# Side-chain changes in a minibinder against an Enterobacterales ankyrin repeat protein

Target sequence: MDEFSLDTLKSYIEKNQTSLFYDYLIKHQLDTNINILSWCLLSIFSKSENENHQYYNLFCLVVGLFKDVNTPINGRLPLEIAYSINNIKFYIHLLLNGADPQKKNSKYKSTYEIIIKDENEKFLSYIMRYEQSLINEIQKRKSTH

Starting binder, 63 residues: MKKREKKRLKKRLRALLTSYLDFPSELQNSDEEITPDLFLKYRKRVKSFKKERRKIIRKWRKA

Here is the predicted structure of the unmutated complex.
């Protein structure tokens, strides 16, 4: 039985080998390990600044494995990190996975507050679409009542 | 649980992930504006993926 190697996992990320990466996590039962998933997510973020979408599928895979995408990583929320690296595709995908723009980080600041202060209309518009989608879902449930 | 059944569950997990990843590829390649209704549609697909994956993992862990 092969032992887990962080270097092997890192290589799969660097070479963007999505299928090998996924199979490796399942083999070692790390697909539910929050510490390993958080490490993977940070590594992918570091390669994805300024709309670099090369690792988008790998990002979506790792985010999809999180039970709660509002899990702080070194005190910062994943949604906040996606904003800080200026990656709208990552940001949108986190919203789709239930990232909460009003959830506060370890310094009691929400991603919403950060975006409002920066006056970033592009990212703010997706918060508004996300919030409207929640309202639409609630209204649909009430109309079937 | 037999080794063969565990292999089948792993294949189901891979198929589920592949289907889930096709959705982000559609979003990335689409010229369509992401409206609130489209947000709702995609969010439901994400929820379905997580529900189905959890069912398979439970069976696999029992094996």
């Amino acid at each position: 039985m092969d032992e887990f190697s962080l270097d092997t996992l890192k290589s799969y990320i660097e070479k963007n080998q999505t299928s090998l990466f996924y199979d490796y996590l399942i083999k070692h039962q790390l697909d539910t390990n929050i510490n390993i998933l958080s490490w993977c997510l940070l590594s992918i973020f570091s390669k994805s600044e300024n709309e670099n979408h090369q690792y988008y599928n790998l990002f979506c895979l790792v985010v999809g494995l999180f039970k709660d995408v509002n899990t702080p990583i070194n005190g910062r929320l994943p949604l906040e990190i996606a904003y800080s690296i200026n990656n709208i595709k990552f940001y949108i995908h986190l919203l789709l996975n239930g990232a909460d723009p009003q959830k506060k980080n370890s310094k009691y600041k929400s991603t919403y507050e950060i975006i409002i202060k920066d006056e970033n209309e592009k990212f703010l518009s997706y918060i508004m679409r996300y919030e409207q989608s929640l309202i639409n879902e609630i209204q649909k449930r009430k109309s079937t009542h | 649980m037999k080794k063969r059944e565990k292999k089948r569950l792993k294949k189901r997990l891979r198929a589920l992930l592949t289907s889930y990843l096709d959705f982000p590829s559609e979003l990335q390649n689409s010229d369509e504006e992401i409206t609130p209704d489209l947000f709702l549609k995609y969010r439901k697909r994400v929820k379905s993926f997580k529900k189905e994956r959890r069912k398979i993992i439970r069976k696999w862990r029992k094996a």

The target was an ankyrin repeat domain-containing protein from Enterobacterales, possibly a single domain of it. The site was mostly helical, mixing nonpolar residues such as Ile26, Leu61, Ile92 and Leu96 with charged ones such as Asp31, Arg129 and Glu137. The binder met it with two helices and their connecting loop.

All structures and outcomes here were computed, and none was tested experimentally. Each round altered the best binder so far, called the reference.

## 1. p.Phe39Gly and p.Arg43Leu

In the binder's second helix, Phe39 lay against target Leu95, Leu96, Arg129 and Tyr130. Binder Arg43 hydrogen-bonded to target Ser133 and formed a salt bridge with Glu137.

Predicted affinity fell far below that of the reference, which was kept. The variant could not be placed reliably on the target. Losing a large aromatic side chain and a charge pair together probably removed an anchor.

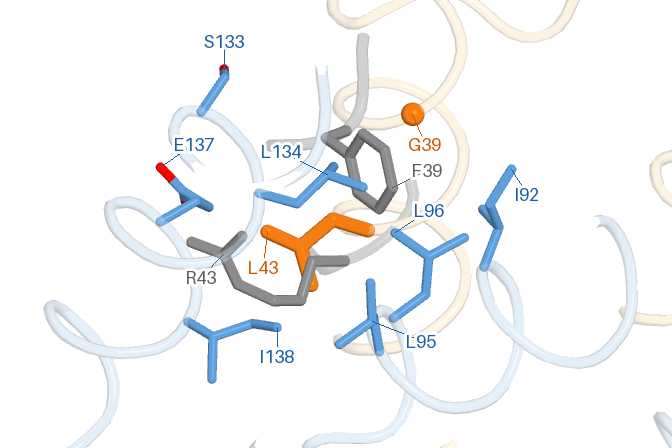
Changes p.Phe39Gly and p.Arg43Leu near target Leu95, Leu96, Ser133 and Glu137, with old side chains gray, new ones orange and target residues blue. The close-ups each come from a single predicted structure, whose polar contacts are dashed; the text follows the consensus of the predictions, so the two can differ.

## 2. p.Ile34Phe and p.Arg53Lys

Binder Ile34, in the loop, touched target Ile92 and Tyr126 and made a backbone hydrogen bond with Arg129. Binder Arg53, in the second helix, paired with target Asp31 and rested on Leu65.

Engagement was predicted to fade, and both changes were dropped. Phe34 kept the loop's contacts and added target Leu96, but the shorter Lys53 lost the salt bridge. That loss or the ring's bulk may have been responsible.

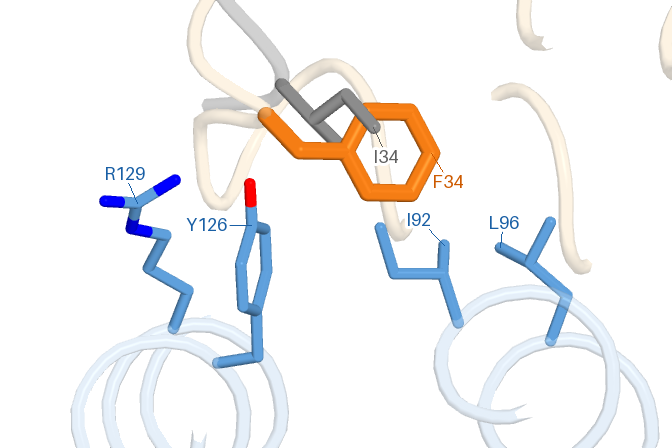
Change p.Ile34Phe with target Ile92, Leu96, Tyr126 and Arg129.

## 3. p.Lys10Arg, p.Phe39Leu and p.Leu40Phe

Binder Lys10, in the first helix, touched target Ile26. Phe39 occupied the patch around target Leu95, and its neighbor Leu40 met target Glu137.

The substitutions reduced predicted affinity and were discarded. Arg10 found no lasting partner, and Leu39 no longer reached target Leu95, although Phe40 added target Lys140. As in round 1, a smaller residue at 39 may have underfilled the patch.

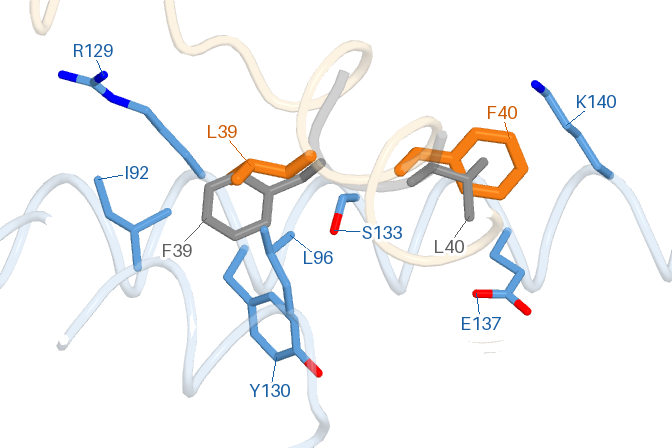
Changes p.Phe39Leu and p.Leu40Phe with target Leu96, Arg129, Tyr130, Glu137 and Lys140.

## 4. p.Ser25Glu and p.Pro36Asn

Binder Ser25, in the first helix, only grazed target Asn57. Pro36, near the start of the second helix, nestled against target Arg129, Gln132 and Ser133.

Computed affinity decreased, so the reference stood. Glu25 made no stable contact, and Asn36 merely brushed target Arg129. Proline's compact, rigid ring probably supplied a close fit that asparagine could not.

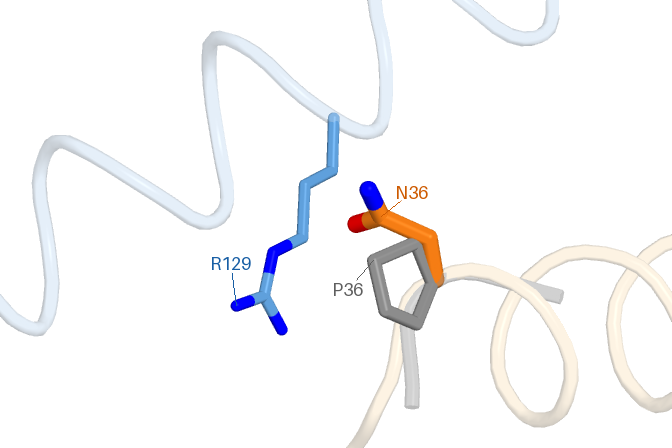
Change p.Pro36Asn beside target Arg129, with the old binder overlaid on the new pose.

## 5. p.Leu21Ala and p.Ser25His

Binder Leu21, in the first helix, packed against target Cys60 and Leu61, while Ser25 sat at the margin by target Asn57.

Modelled engagement weakened, and neither change was retained. Ala21 only skimmed target Asn57, His25 had no regular partner, and binder Leu17 lost target Leu61. Alanine was probably too short to cover this nonpolar surface.

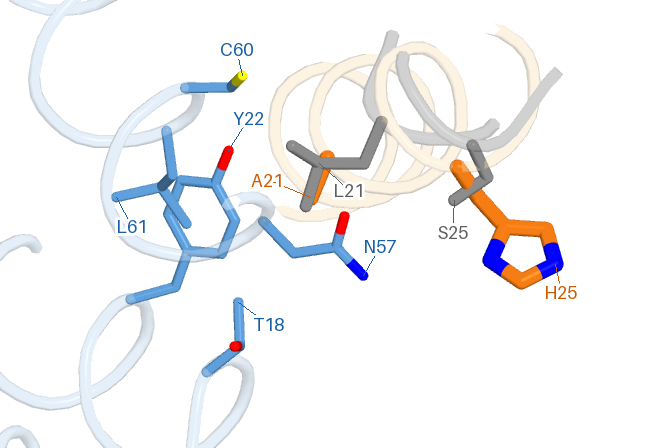
Changes p.Leu21Ala and p.Ser25His near target Asn57, Cys60 and Leu61.

## 6. p.Glu33Asn, p.Pro36Gly and p.Tyr42Phe

Binder Glu33, in the loop, formed a salt bridge with target Arg129, which Pro36 also touched. Tyr42, in the second helix, leaned on target Leu96.

These substitutions lowered expected affinity and were set aside. Phe42 still met target Leu96, but Asn33 and Gly36 made only glancing contacts, and binder Asp37 lost its hydrogen bond to target Asn136. Flexible glycine may have loosened the start of the helix.

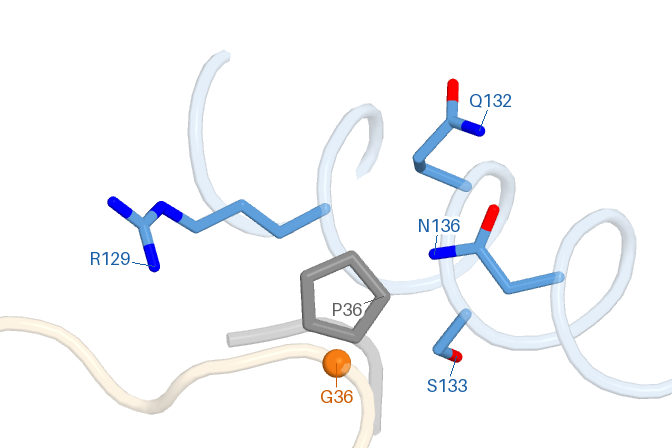
Change p.Pro36Gly with target Arg129, Gln132, Ser133 and Asn136.

## 7. p.Ile34Leu and p.Phe49Tyr

Binder Ile34 held the loop against target Ile92, Tyr126 and Arg129. Phe49, in the second helix, covered target Gly64.

Predicted affinity increased, and this variant became the reference. Leu34 kept the same partners, while Tyr49 only grazed target Tyr22. Binder Arg53 gained a hydrogen bond to the backbone of target Gly64, and binder Glu33 lost its salt bridge. The contacts did not clearly explain the gain.

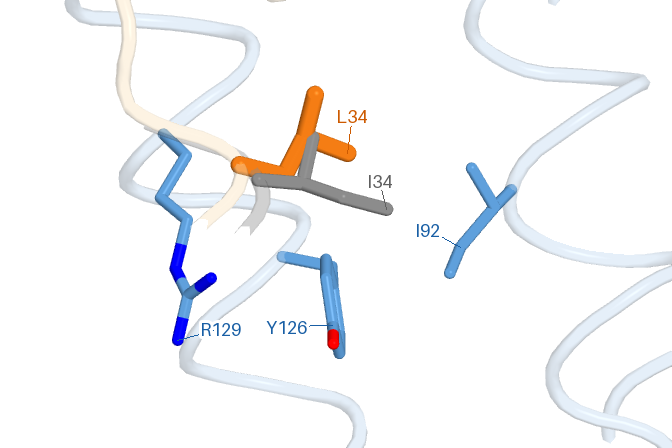
Change p.Ile34Leu with target Ile92, Tyr126 and Arg129.

## 8. p.Leu17Ile, p.Tyr42Phe and p.Trp60Val

Binder Leu17, in the first helix, touched target Tyr22 and Leu61. Tyr42 met target Leu96, and Trp60, near the binder's end, rested on target Ile26.

Engagement was predicted to remain about steady, and the reference was kept. Val60 lost its contact, and Ile17 gave up target Leu61, which binder Leu21 picked up, perhaps in compensation. Phe42 retained target Leu96, suggesting that the hydroxyl mattered little here or in round 6.

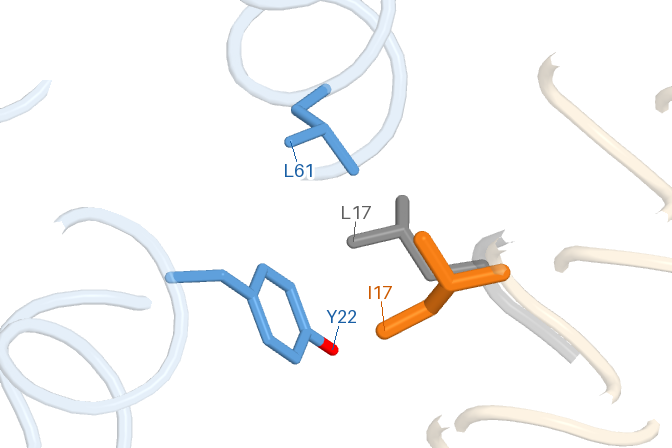
Change p.Leu17Ile with target Tyr22 and Leu61.

## 9. p.Gln28Ala and p.Val46Thr

Binder Gln28, in the first helix, lay along target Lys89. Val46, in the second, touched target Asn97.

The substitutions reduced modelled affinity and were not adopted. Both new residues kept those partners, although binder Phe39 lost target Arg129. The contacts offered little explanation; threonine's hydroxyl may have been costly to bury.

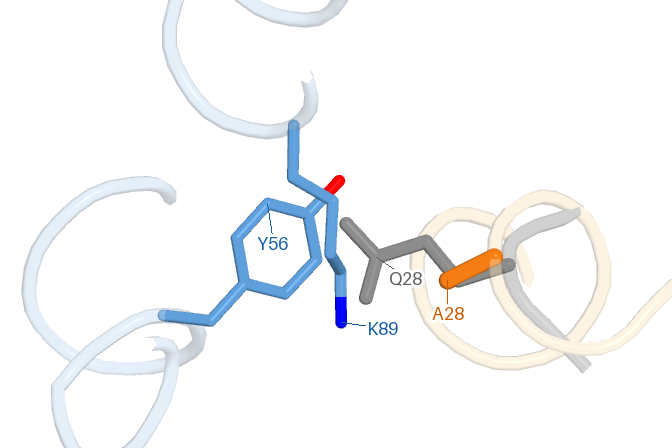
Change p.Gln28Ala with target Tyr56 and Lys89.

## 10. p.Pro24Ala, p.Gln28Glu and p.Arg53Tyr

Binder Pro24, in the first helix, touched target Tyr56, and Gln28 touched target Lys89. Arg53 lay on target Leu65 and hydrogen-bonded to the backbone of Gly64.

Computed affinity rose, and all three changes entered the reference. Ala24 added target Cys60, while Glu28 added target Tyr56 and a backbone hydrogen bond with Lys89. Tyr53 packed against target Tyr22 and Leu65 and hydrogen-bonded to target Asp31. A more regular helix, a negative charge beside lysine and a ring with a polar tip could each have helped.

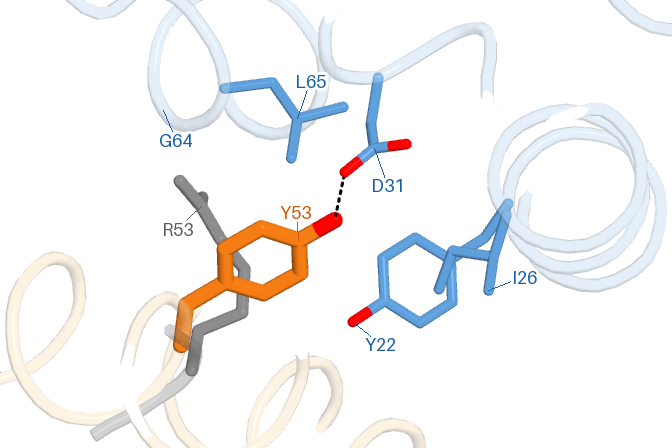
Change p.Arg53Tyr with target Tyr22, Asp31, Gly64 and Leu65.

## 11. p.Lys50Met and p.Arg61Phe

Both positions lay in the binder's second helix. Lys50 touched target Gly64 and hydrogen-bonded to Asn97. Arg61 touched target Gln29, hydrogen-bonded to the backbone of Ile26 and formed a salt bridge with target Asp31.

Predicted engagement fell sharply, leaving the reference unchanged. Met50 kept only target Gly64, and Phe61 only target Gln29. Neither side chain could replace the polar bonds, which probably secured this half of the helix.

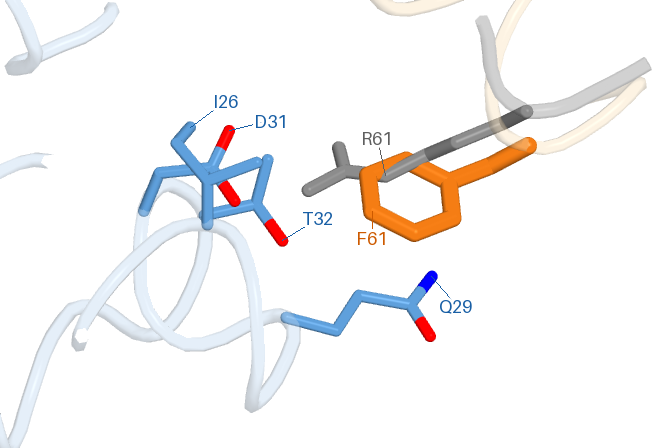
Change p.Arg61Phe with target Ile26, Gln29, Asp31 and Thr32.

## 12. p.Leu34Arg and p.Pro36Leu

Binder Leu34 sat against target Ile92 and Tyr126, with a backbone hydrogen bond to Arg129. Binder Pro36 touched target Arg129 and Gln132.

The substitutions greatly reduced expected affinity and were discarded. Arg34 made no persistent contact, and Leu36 met only target Ser133. A positive charge probably suited neither the nonpolar patch nor the adjacent target Arg129, and losing proline may have added to the cost.

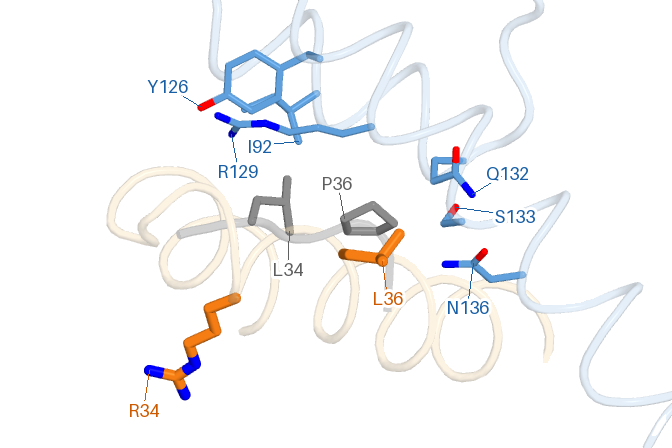
Changes p.Leu34Arg and p.Pro36Leu with target Ile92, Tyr126, Arg129, Gln132 and Ser133.

## 13. p.Glu33Tyr and p.Ile57Leu

Binder Glu33 now only brushed target Arg129. Ile57, in the second helix, lightly touched target Ile26 and Asp31.

Predicted affinity roughly matched that of the reference, which stayed in place. Tyr33 found no consistent partner, and Leu57 just reached target Asp31. Both positions appeared too peripheral to matter much.

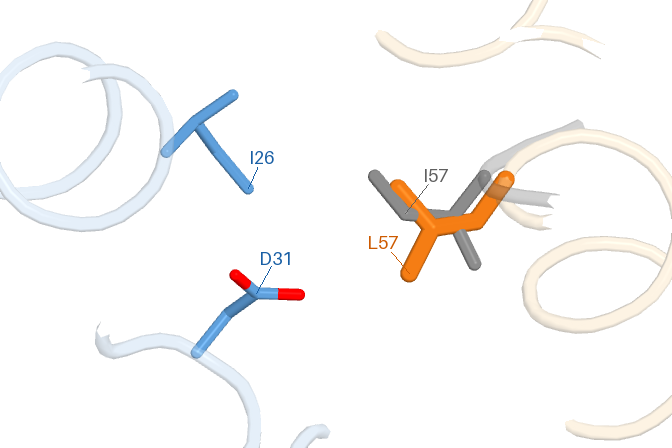
Change p.Ile57Leu with target Ile26 and Asp31.

## 14. p.Tyr20Asp and p.Asp37Arg

Binder Tyr20, in the first helix, packed against target Cys60 and His93 and hydrogen-bonded to His93 and Asn97. Asp37, in the second, hydrogen-bonded to target Asn136.

Modelled engagement faded markedly, and both changes were dropped. Asp20 scarcely reached target Cys60, and Arg37 had no stable contact. A short, charged side chain probably could not replace tyrosine's packing and reach, though the lost bond at 37 may also have counted.

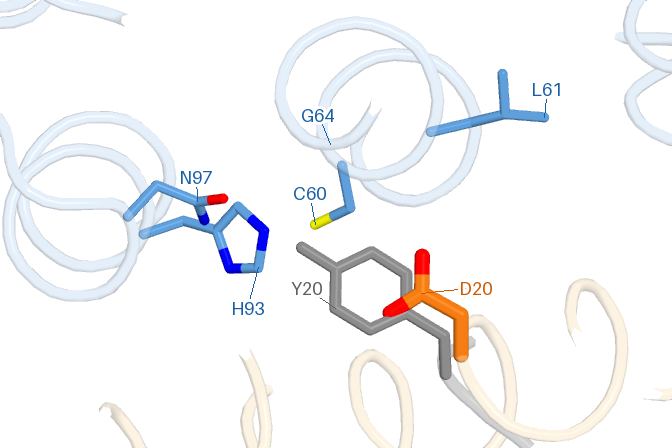
Change p.Tyr20Asp with target Cys60, His93 and Asn97.

## 15. p.Leu27Ile and p.Asp31Val

Late in the binder's first helix, Leu27 grazed target Tyr56 and Leu96, and the binder's own Asp31 had no lasting contact.

The substitutions enhanced predicted affinity and were carried into the reference. Ile27 settled on target Leu96, while Val31 met target Ile92 and made a backbone hydrogen bond with Tyr126. Together they probably covered more of this nonpolar surface, which would suit valine better than a carboxylate.

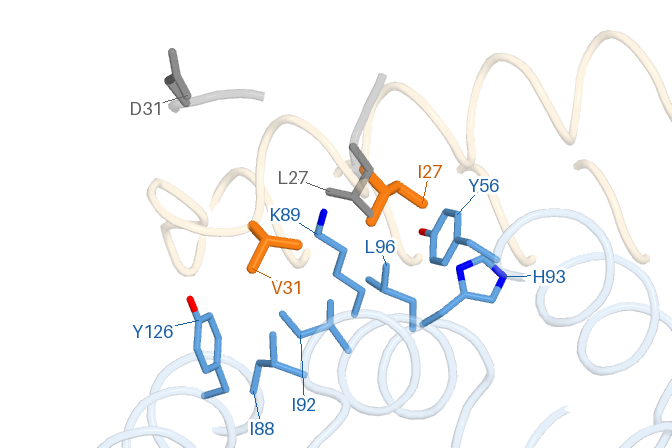
Changes p.Leu27Ile and p.Asp31Val with target Tyr56, Ile92, Leu96 and Tyr126.

## 16. p.Lys44Glu and p.Arg54Phe

In the binder's second helix, Lys44 skimmed target Glu137, and Arg54 had no regular partner.

Computed affinity was about level with the reference, so neither change was kept. Glu44 formed a salt bridge with target Lys140, and Phe54 brushed target Leu65. A charge pair at the edge of the site may have gained little over contact with water.

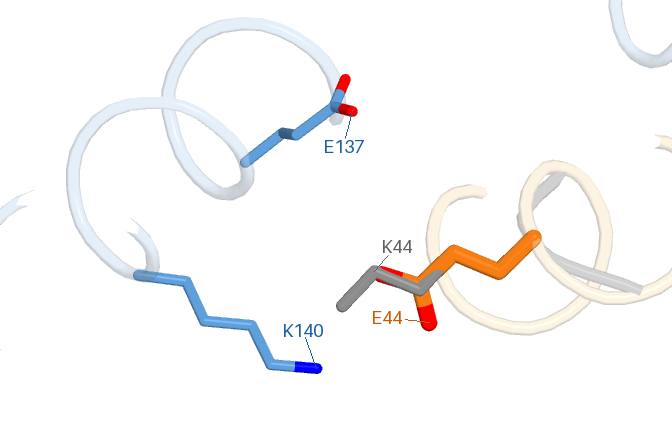
Change p.Lys44Glu with target Glu137 and Lys140.

## The final design

The best design came from round 15 and combined the changes of rounds 7, 10 and 15. Its predicted affinity was far above the starting binder's, and its interface was modelled with confidence.

Final binder: MKKREKKRLKKRLRALLTSYLDFASEIENSVEELTPDLFLKYRKRVKSYKKEYRKIIRKWRKA

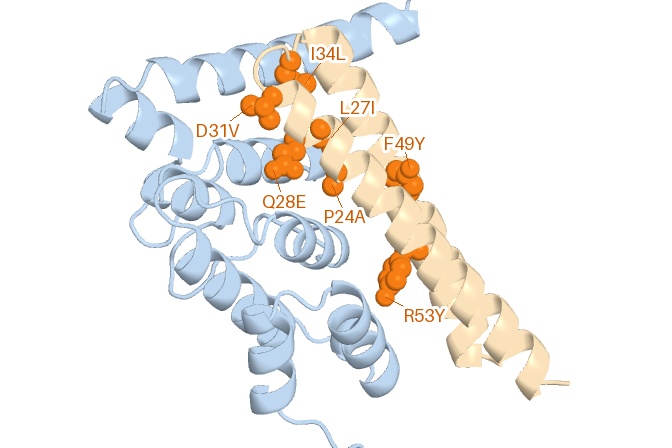
The final complex, with the target pale blue, the binder pale orange and side chains that differ from the start as orange spheres.

## What the predictions favored

Every round combined changes, so preferences at single positions were inferred. The predictions favored nonpolar coverage of target Ile92, Leu95, Leu96 and Tyr126, using aliphatic residues at binder positions 27, 31 and 34, phenylalanine at 39 and an aromatic ring at 42. Around target Cys60 and His93, they favored binder Tyr20, Leu21 and a small Ala24. Binder Pro36 fared better than any replacement.

Polar target residues were best matched by polar partners: binder Glu28 for Lys89, Asp37 for Asn136, Arg43 for Ser133 and Glu137, Lys50 for Asn97, and Tyr53 and Arg61 for Asp31. Binder positions 33, 44, 54, 57 and 60 appeared more tolerant.

The predictions argued against shrinking binder residues 21 or 39, putting charge at 20 or 34, and replacing the basic residues at 43, 50 and 61 with hydrophobic ones.